Recognition of a Sphingomonas DUF600 family protein by a designed minibinder

The starting design is a minibinder of 63 residues, with three strands and a helix, modelled against a DUF600 family protein from Sphingomonas. Every structure and outcome described here is computed, and none has been measured.

Target sequence: MVTDGSAPDAALHALCQAIVGDIVYATRDWELIVLVFELEGRTRDFGYVFETGDRWEAETPENWDVLSLAKAFRASTAQPGAPGWKKCLLRIERASGAVQVDFDHSGEKWQPDYADPAAFARRLRDWPR

Starting binder sequence: QKKVVIDFFFKGGRSLRLVFLVDDDGNKTLPFFERTNDNDDDDDDDDDLISFIFSLIFLLFYQ

Predicted structure:
Amino acid sequence: MVTDGSAPDAALHALCQAIVGDIVYATRDWELIVLVFELEGRTRDFGYVFETGDRWEAETPENWDVLSLAKAFRASTAQPGAPGWKKCLLRIERASGAVQVDFDHSGEKWQPDYADPAAFARRLRDWPR
Amino acid sequence: QKKVVIDFFFKGGRSLRLVFLVDDDGNKTLPFFERTNDNDDDDDDDDDLISFIFSLIFLLFYQ
């Protein structure tokens, strides 16, 4: 068993490795992977891949183990007596290897906007820290 | 602008949702692609079919 915060780091690392190794991303020249995981109740993901020139496409991993690893990451962040977060936003930068995670406890963040999908995709990419 | 929603449902509680938009000129974009798993159990009965659907989405929207 991992102690003193290294369990969340290990779970996040495993999740990110599964994502970047997934055929959807490994076969592309991506600059940024963006994924939203909704993990309370039914588990879901959706996301976007960003390439050069502000090009983006809606993409999710093909491998379903990614959802299991995301649930394991959520479990690793659990604190006694605290309600868990409902969604997270995961951003992986290719050049730096940087990983950013943002949490949503209410379930109200990151709802898709089909009227202006480019603006929605950019809002996720540029989400404030 | 017309919104088209396509859902694929598989045994074992897995599903895919595609939302694409068709403008007045008939141009299509795919602004949303979501996976859902209702069941934590490993169920690979449909893995080949789901992989094929991912390939079709690439052909239709990202060629």

The binder lays its third strand along a strand of the target, with backbone hydrogen bonds from binder P31, R35 and N37 to target Y48, D45 and T43, respectively. Toward one end, binder K3, V19 and F32 gather around target Y114. Toward the other, binder R14, L16, R35, N37 and I50 meet target W64. The binder's helix rests against the target loop that carries P61 and E62. This design is the first lead, and each step is made from and compared with the current lead. Mutations always name binder residues.

Step 1. N37L changes a third-strand asparagine that hydrogen bonds to target T43 and lies against target W64. The mutation is predicted to be beneficial and enters the lead. Leucine keeps the backbone pairing and the tryptophan contact, although a further hydrogen bond to target T43 and the salt bridge from binder D40 to target K71 are lost. A nonpolar side chain may suit the neighbourhood of the indole ring better than an amide.

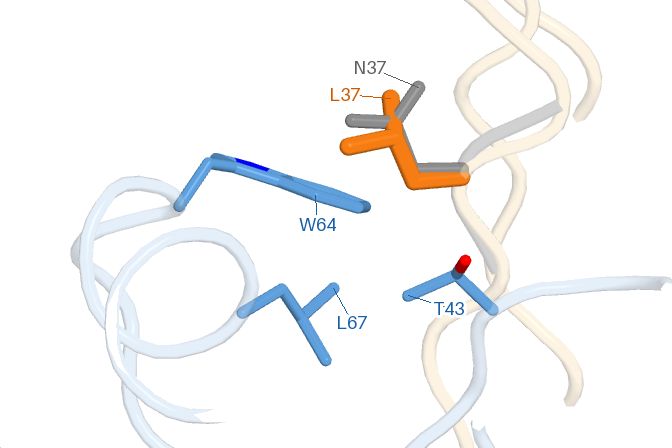
N37L is shown with target T43, W64 and L67, with the old side chain in gray, the new one in orange and the target residues in blue. Throughout, dashed lines are the polar contacts of just the one model drawn; some don't hold up in repeat predictions, and the text doesn't count them.

Step 2. P31I replaces the third-strand proline that bonds through its backbone to target Y48 and touches target P117. It is expected to help greatly and is carried forward. Isoleucine retains both interactions and also reaches target W56 and Y114, while binder L30 settles against target A58. The gain probably reflects fuller hydrophobic packing and a residue better suited to a strand.

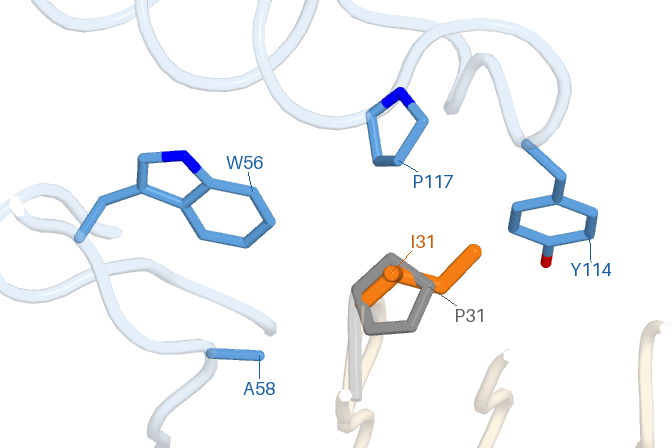
P31I is shown among target W56, A58, Y114 and P117.

Step 3. T29K alters a third-strand threonine with no persistent contact to the target. The predicted effect is neutral, and the lead is unchanged. Lysine lies against target W56, hydrogen bonds to its backbone and forms a salt bridge with target E57. The cost of desolvating and ordering a flexible, charged side chain may cancel these gains.

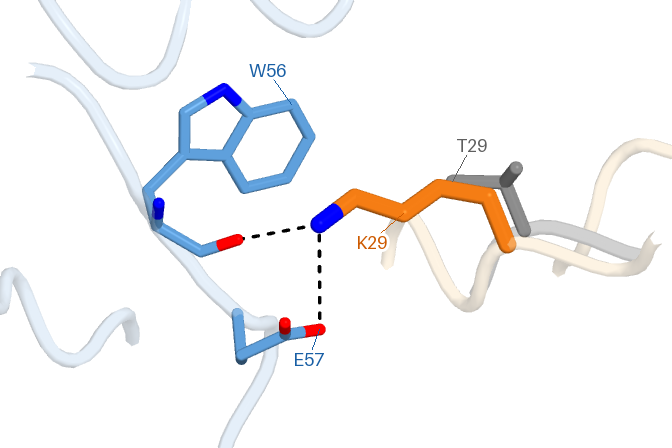
T29K is shown beside target W56 and E57.

Step 4. V5I/F32T/L37N changes a first-strand valine that does not engage the target, replaces the third-strand phenylalanine lying against target F46, P112 and Y114, and restores the asparagine opposite target T43. The set is predicted to be strongly deleterious and is dropped. Binder I5 makes no lasting contact, N37 recovers its original ones, and T32 only grazes the target. Loss of the ring is a plausible cause, but its share cannot be separated from the other changes, which include undoing step 1.

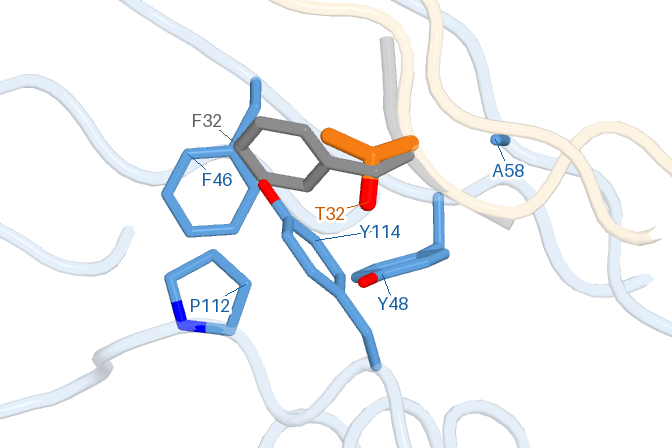
F32T is shown with target F46, Y48, A58, P112 and Y114.

Step 5. K3A/R14L/V19L acts on the first two strands, where binder K3 and V19 touch target Y114 and binder R14 touches target W64. Together the mutations are expected to hurt badly, so the lead stands. Both leucines keep the old partners, but alanine falls short of the tyrosine. Binder I31 also loses target Y114, and binder E34 loses target R44. Thinner packing around the tyrosine may contribute, though no single mutation can be blamed.

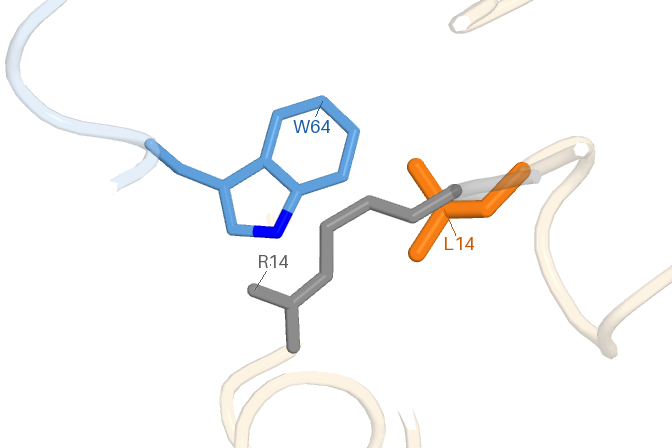
R14L is shown next to target W64.

Step 6. F54L replaces a helix phenylalanine that spans target V24, T60, P61 and E62. It is predicted to be deleterious and is not kept. Leucine holds none of these contacts steadily, and binder Y62 loses its hydrogen bond to the backbone of target A58. The site seems to need the reach and flat face of the ring as well as its hydrophobicity.

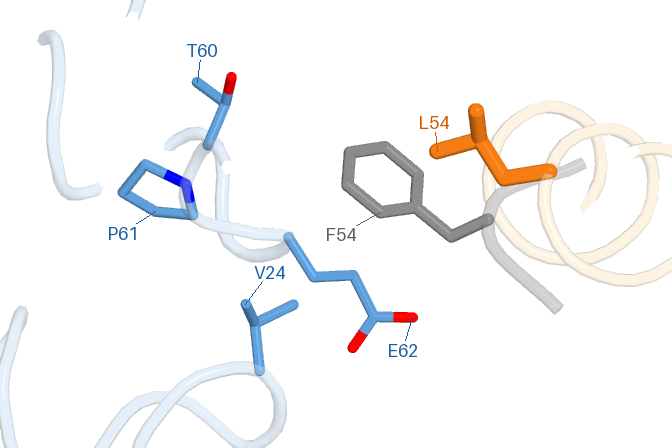
F54L is shown with target V24, T60, P61 and E62.

Step 7. L30F enlarges a third-strand leucine resting on target A58. The mutation is expected to hurt, and leucine stays. Phenylalanine touches the same alanine and finds no further partner. The contacts do not explain the penalty.

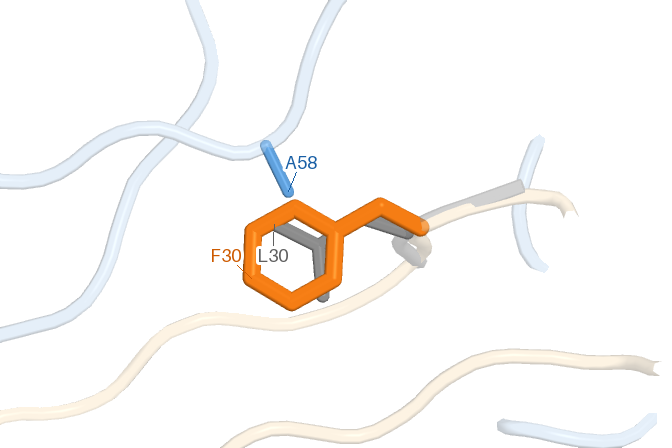
L30F is shown beside target A58.

Step 8. F32L/E34W/R35L rewrites the middle of the third strand. The phenylalanine touches target F46, P112 and Y114, and the glutamate touches target R44 and F46. The arginine forms a salt bridge with target D45, hydrogen bonds to the backbone of target P61, E62 and N63, and lies against target T60, W64 and L67. The combination is predicted to be strongly deleterious and is discarded. The binder can no longer be placed reliably on the target, so new contacts cannot be assigned. Removal of the arginine's polar network is a likely contributor, although all three changes may matter.

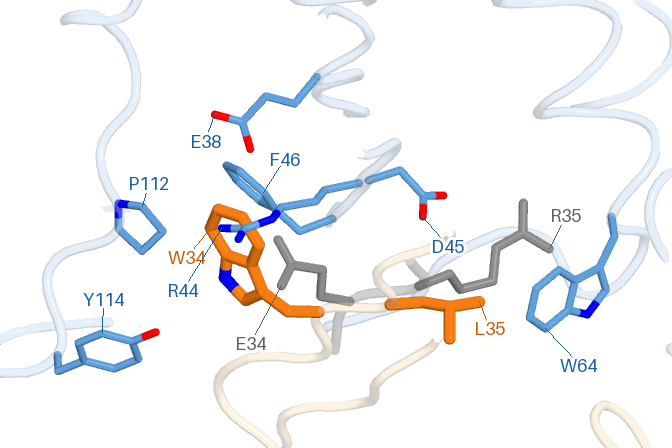
R35L and E34W are shown with target residues including R44, D45, F46 and W64.

Step 9. R14K/S51K/F58H changes the second-strand arginine on target W64, a helix serine hydrogen bonded to target E62, and a helix phenylalanine with no lasting target contact. The set is expected to help, and all three mutations join the lead. Binder K14 stays on the tryptophan, and K51 lies against the glutamate in place of the hydrogen bond. Binder H58 touches target V24 and E59 and hydrogen bonds to the latter. The histidine's contacts and the added positive charge near an acidic loop are both plausible causes, but neither is tested alone.

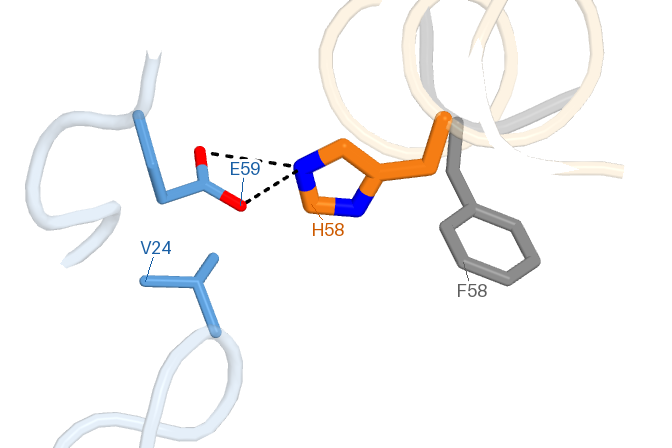
F58H is shown with target V24 and E59.

Step 10. L30I/I31F/F33R alters three third-strand residues: the leucine on target A58, the isoleucine against target W56, Y114 and P117, and a phenylalanine on target A58 and T60. The predicted effect is strongly deleterious, and none is adopted. Binder I30 makes only glancing contact, F31 keeps the old partners, and R33 adds a salt bridge to target E59. Elsewhere, binder L16, F54 and H58 lose touch with target W64, T60 and V24, respectively. This suggests a general loosening that the new ion pair cannot offset.

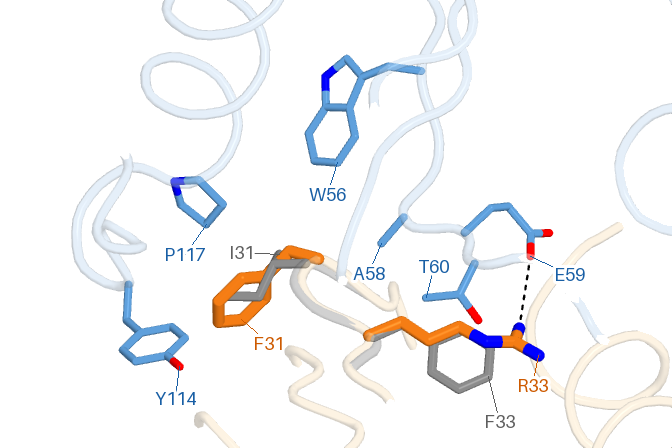
I31F and F33R are shown with target W56, A58, E59, T60, Y114 and P117.

Step 11. L21Y/F33Y/E34V changes a second-strand leucine that brushes target P117, the phenylalanine on target A58 and T60, and the glutamate on target R44 and F46. It is expected to hurt considerably, leaving the lead as it was. Binder Y21 meets target P117 and hydrogen bonds to the backbone of target Y114. Binder V34 keeps the glutamate's partners, while Y33 loses target A58. The added hydroxyl at binder position 33 may fit poorly, but the contacts hardly account for so large an effect.

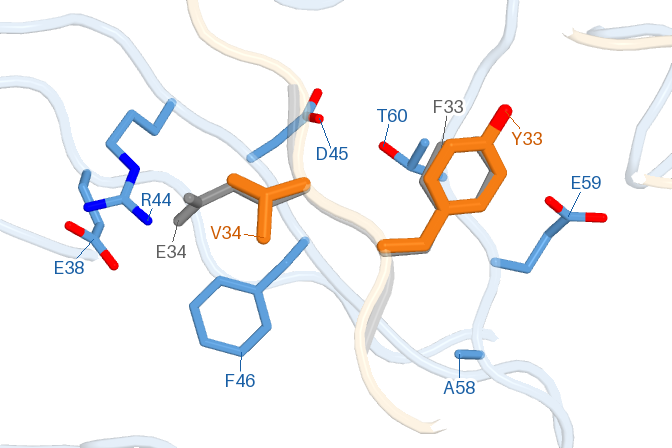
F33Y and E34V are shown with target residues including R44, F46, A58 and T60.

Step 12. K14M replaces the second-strand lysine lying against target W64. It is predicted to be deleterious, and lysine is retained. Methionine still touches the tryptophan, so contact alone seems insufficient. Lysine and arginine can both offer an indole ring a cation–π interaction, which is unavailable to methionine or to the leucine of step 5, and this may be the difference.

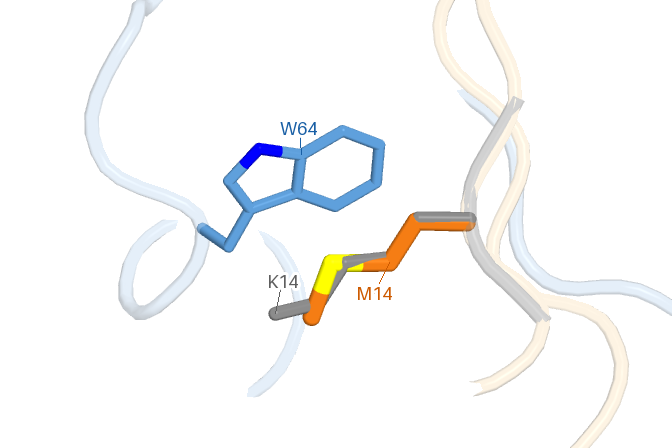
K14M is shown next to target W64.

Step 13. R35T shortens the third-strand arginine that links target D45 to the backbone of target P61, E62 and N63. The mutation is expected to hurt and is set aside. Threonine preserves the strand pairing, hydrogen bonds to target D45 and touches target T60 and W64, but the salt bridge and the bonds to the loop backbone disappear. Both the length and the charge of arginine probably count here.

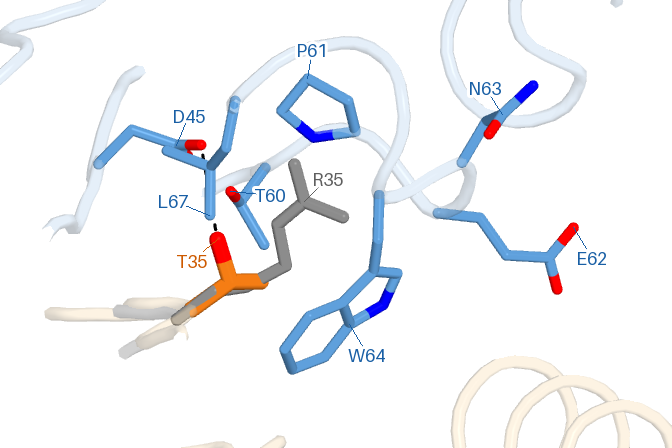
R35T is shown with target D45, T60, P61, E62, N63, W64 and L67.

Step 14. K3I exchanges the first-strand lysine that touches target Y114. It is predicted to be neutral, so the current lead keeps lysine. Isoleucine meets the same tyrosine, which suggests that this position contributes through its hydrocarbon portion and needs no charge. The shorter alanine of step 5 does not make that contact.

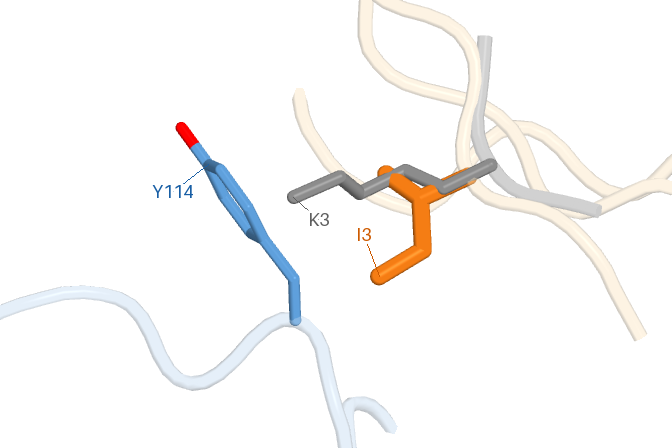
K3I is shown beside target Y114.

Step 15. F54D puts aspartate in place of the helix ring that covers target V24, T60, P61 and E62. It is expected to hurt severely and is rejected. Aspartate touches only target E62, bringing like charges together, and binder H58 loses target V24. Repulsion on top of lost packing would explain why the penalty exceeds that of leucine in step 6.

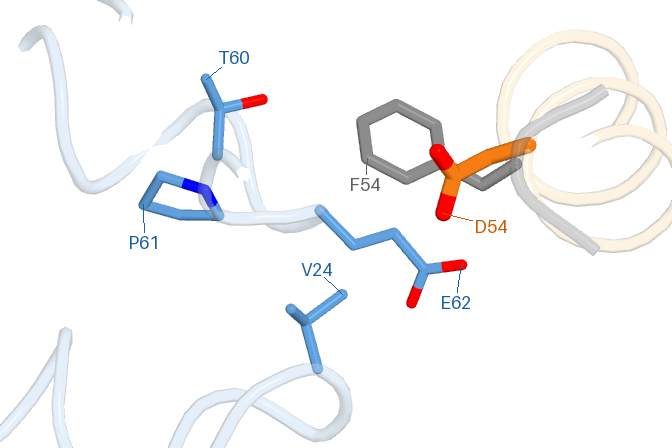
F54D is shown with target V24, T60, P61 and E62.

Step 16. Q1N/F32H/E34Q changes the terminal glutamine, which has no stable target partner, the phenylalanine against target F46, P112 and Y114, and the glutamate on target R44 and F46. The combination is predicted to be neutral and is not taken up. Binder N1 remains free, H32 keeps the phenylalanine's partners, and Q34 retains only target F46. Set beside steps 4 and 8, this hints that a flat ring is what matters at binder position 32, although each comparison involves other mutations.

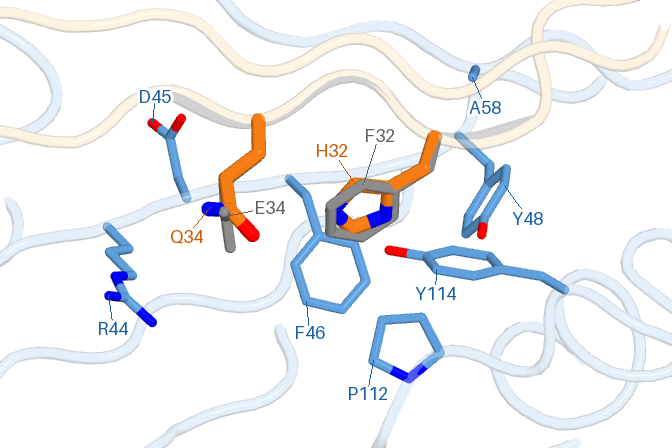
F32H and E34Q are shown with target residues including R44, F46, P112 and Y114.

Step 17. R35E reverses the charge of the arginine that pairs with target D45 and bonds to the neighbouring target loop. The predicted effect is deleterious, and arginine remains. Glutamate keeps the backbone pairing and hydrogen bonds to target T60, but it sets a negative charge near target D45 and makes no bonds to the loop backbone. Since uncharged threonine is also expected to hurt, loss of the arginine's network may matter more than the repulsion.

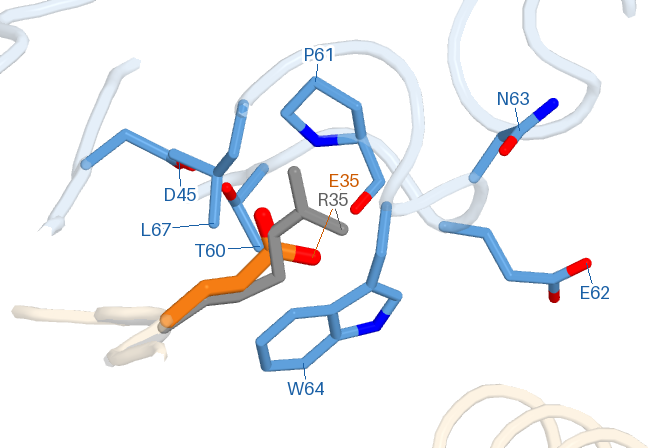
R35E is shown with target D45, T60, P61, E62, N63, W64 and L67.

Step 18. Y62E replaces a loop tyrosine near the binder's C terminus that touches target E57 and hydrogen bonds to the backbone of target A58. It is expected to make little difference, and the lead is unchanged. Glutamate forms no lasting contact with the target, so the tyrosine's interactions appear to contribute little.

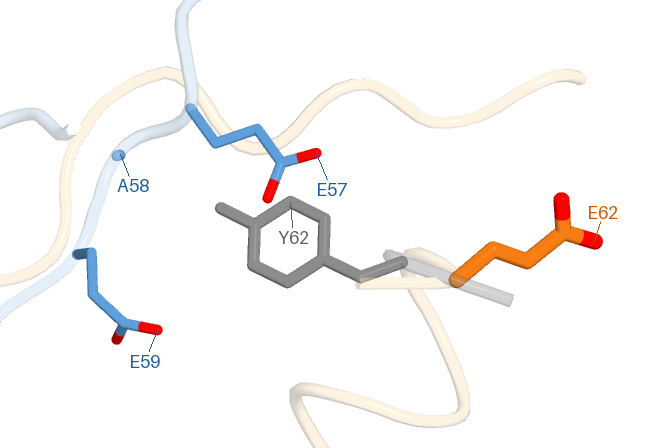
Y62E is shown with target E57, A58 and E59.

The best design overall is the lead established in step 9, which carries R14K/P31I/N37L/S51K/F58H. It is predicted to be far better than the starting design, and its interface is modelled with confidence.

Final binder sequence: QKKVVIDFFFKGGKSLRLVFLVDDDGNKTLIFFERTLDNDDDDDDDDDLIKFIFSLIHLLFYQ

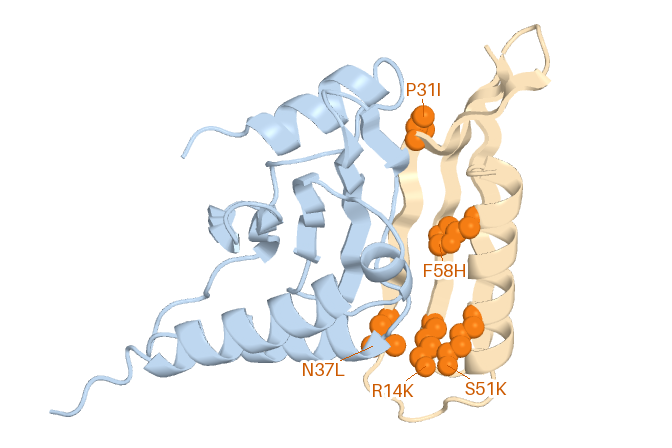
The final complex is shown with the target in pale blue, the binder in pale orange and the side chains that differ from the start as orange spheres.

Against this target, the predictions favor a binder strand that hydrogen bonds through its backbone to target T43, D45 and Y48. Along that binder strand they favor isoleucine at 31, reaching target W56, Y114 and P117; arginine at 35, linking target D45 to the nearby loop; and leucine at 30 and 37. On the weaker evidence of combined mutations, they also favor a flat ring at binder position 32 and phenylalanine at 33. Beyond the strand, the preferred binder residues are a cation at 14 against target W64 and phenylalanine at 54 over target V24 and P61. Lysine at 51 and histidine at 58 are supported only as part of a group, while binder positions 3, 29 and 62 each tolerate a very different side chain.

The predictions disfavor shortening binder R35 or F54, making either acidic beside target D45 or E62, removing the charge at binder position 14, and enlarging binder L30 to phenylalanine. They also give no reason to trade close packing for an extra salt bridge to target E57 or E59.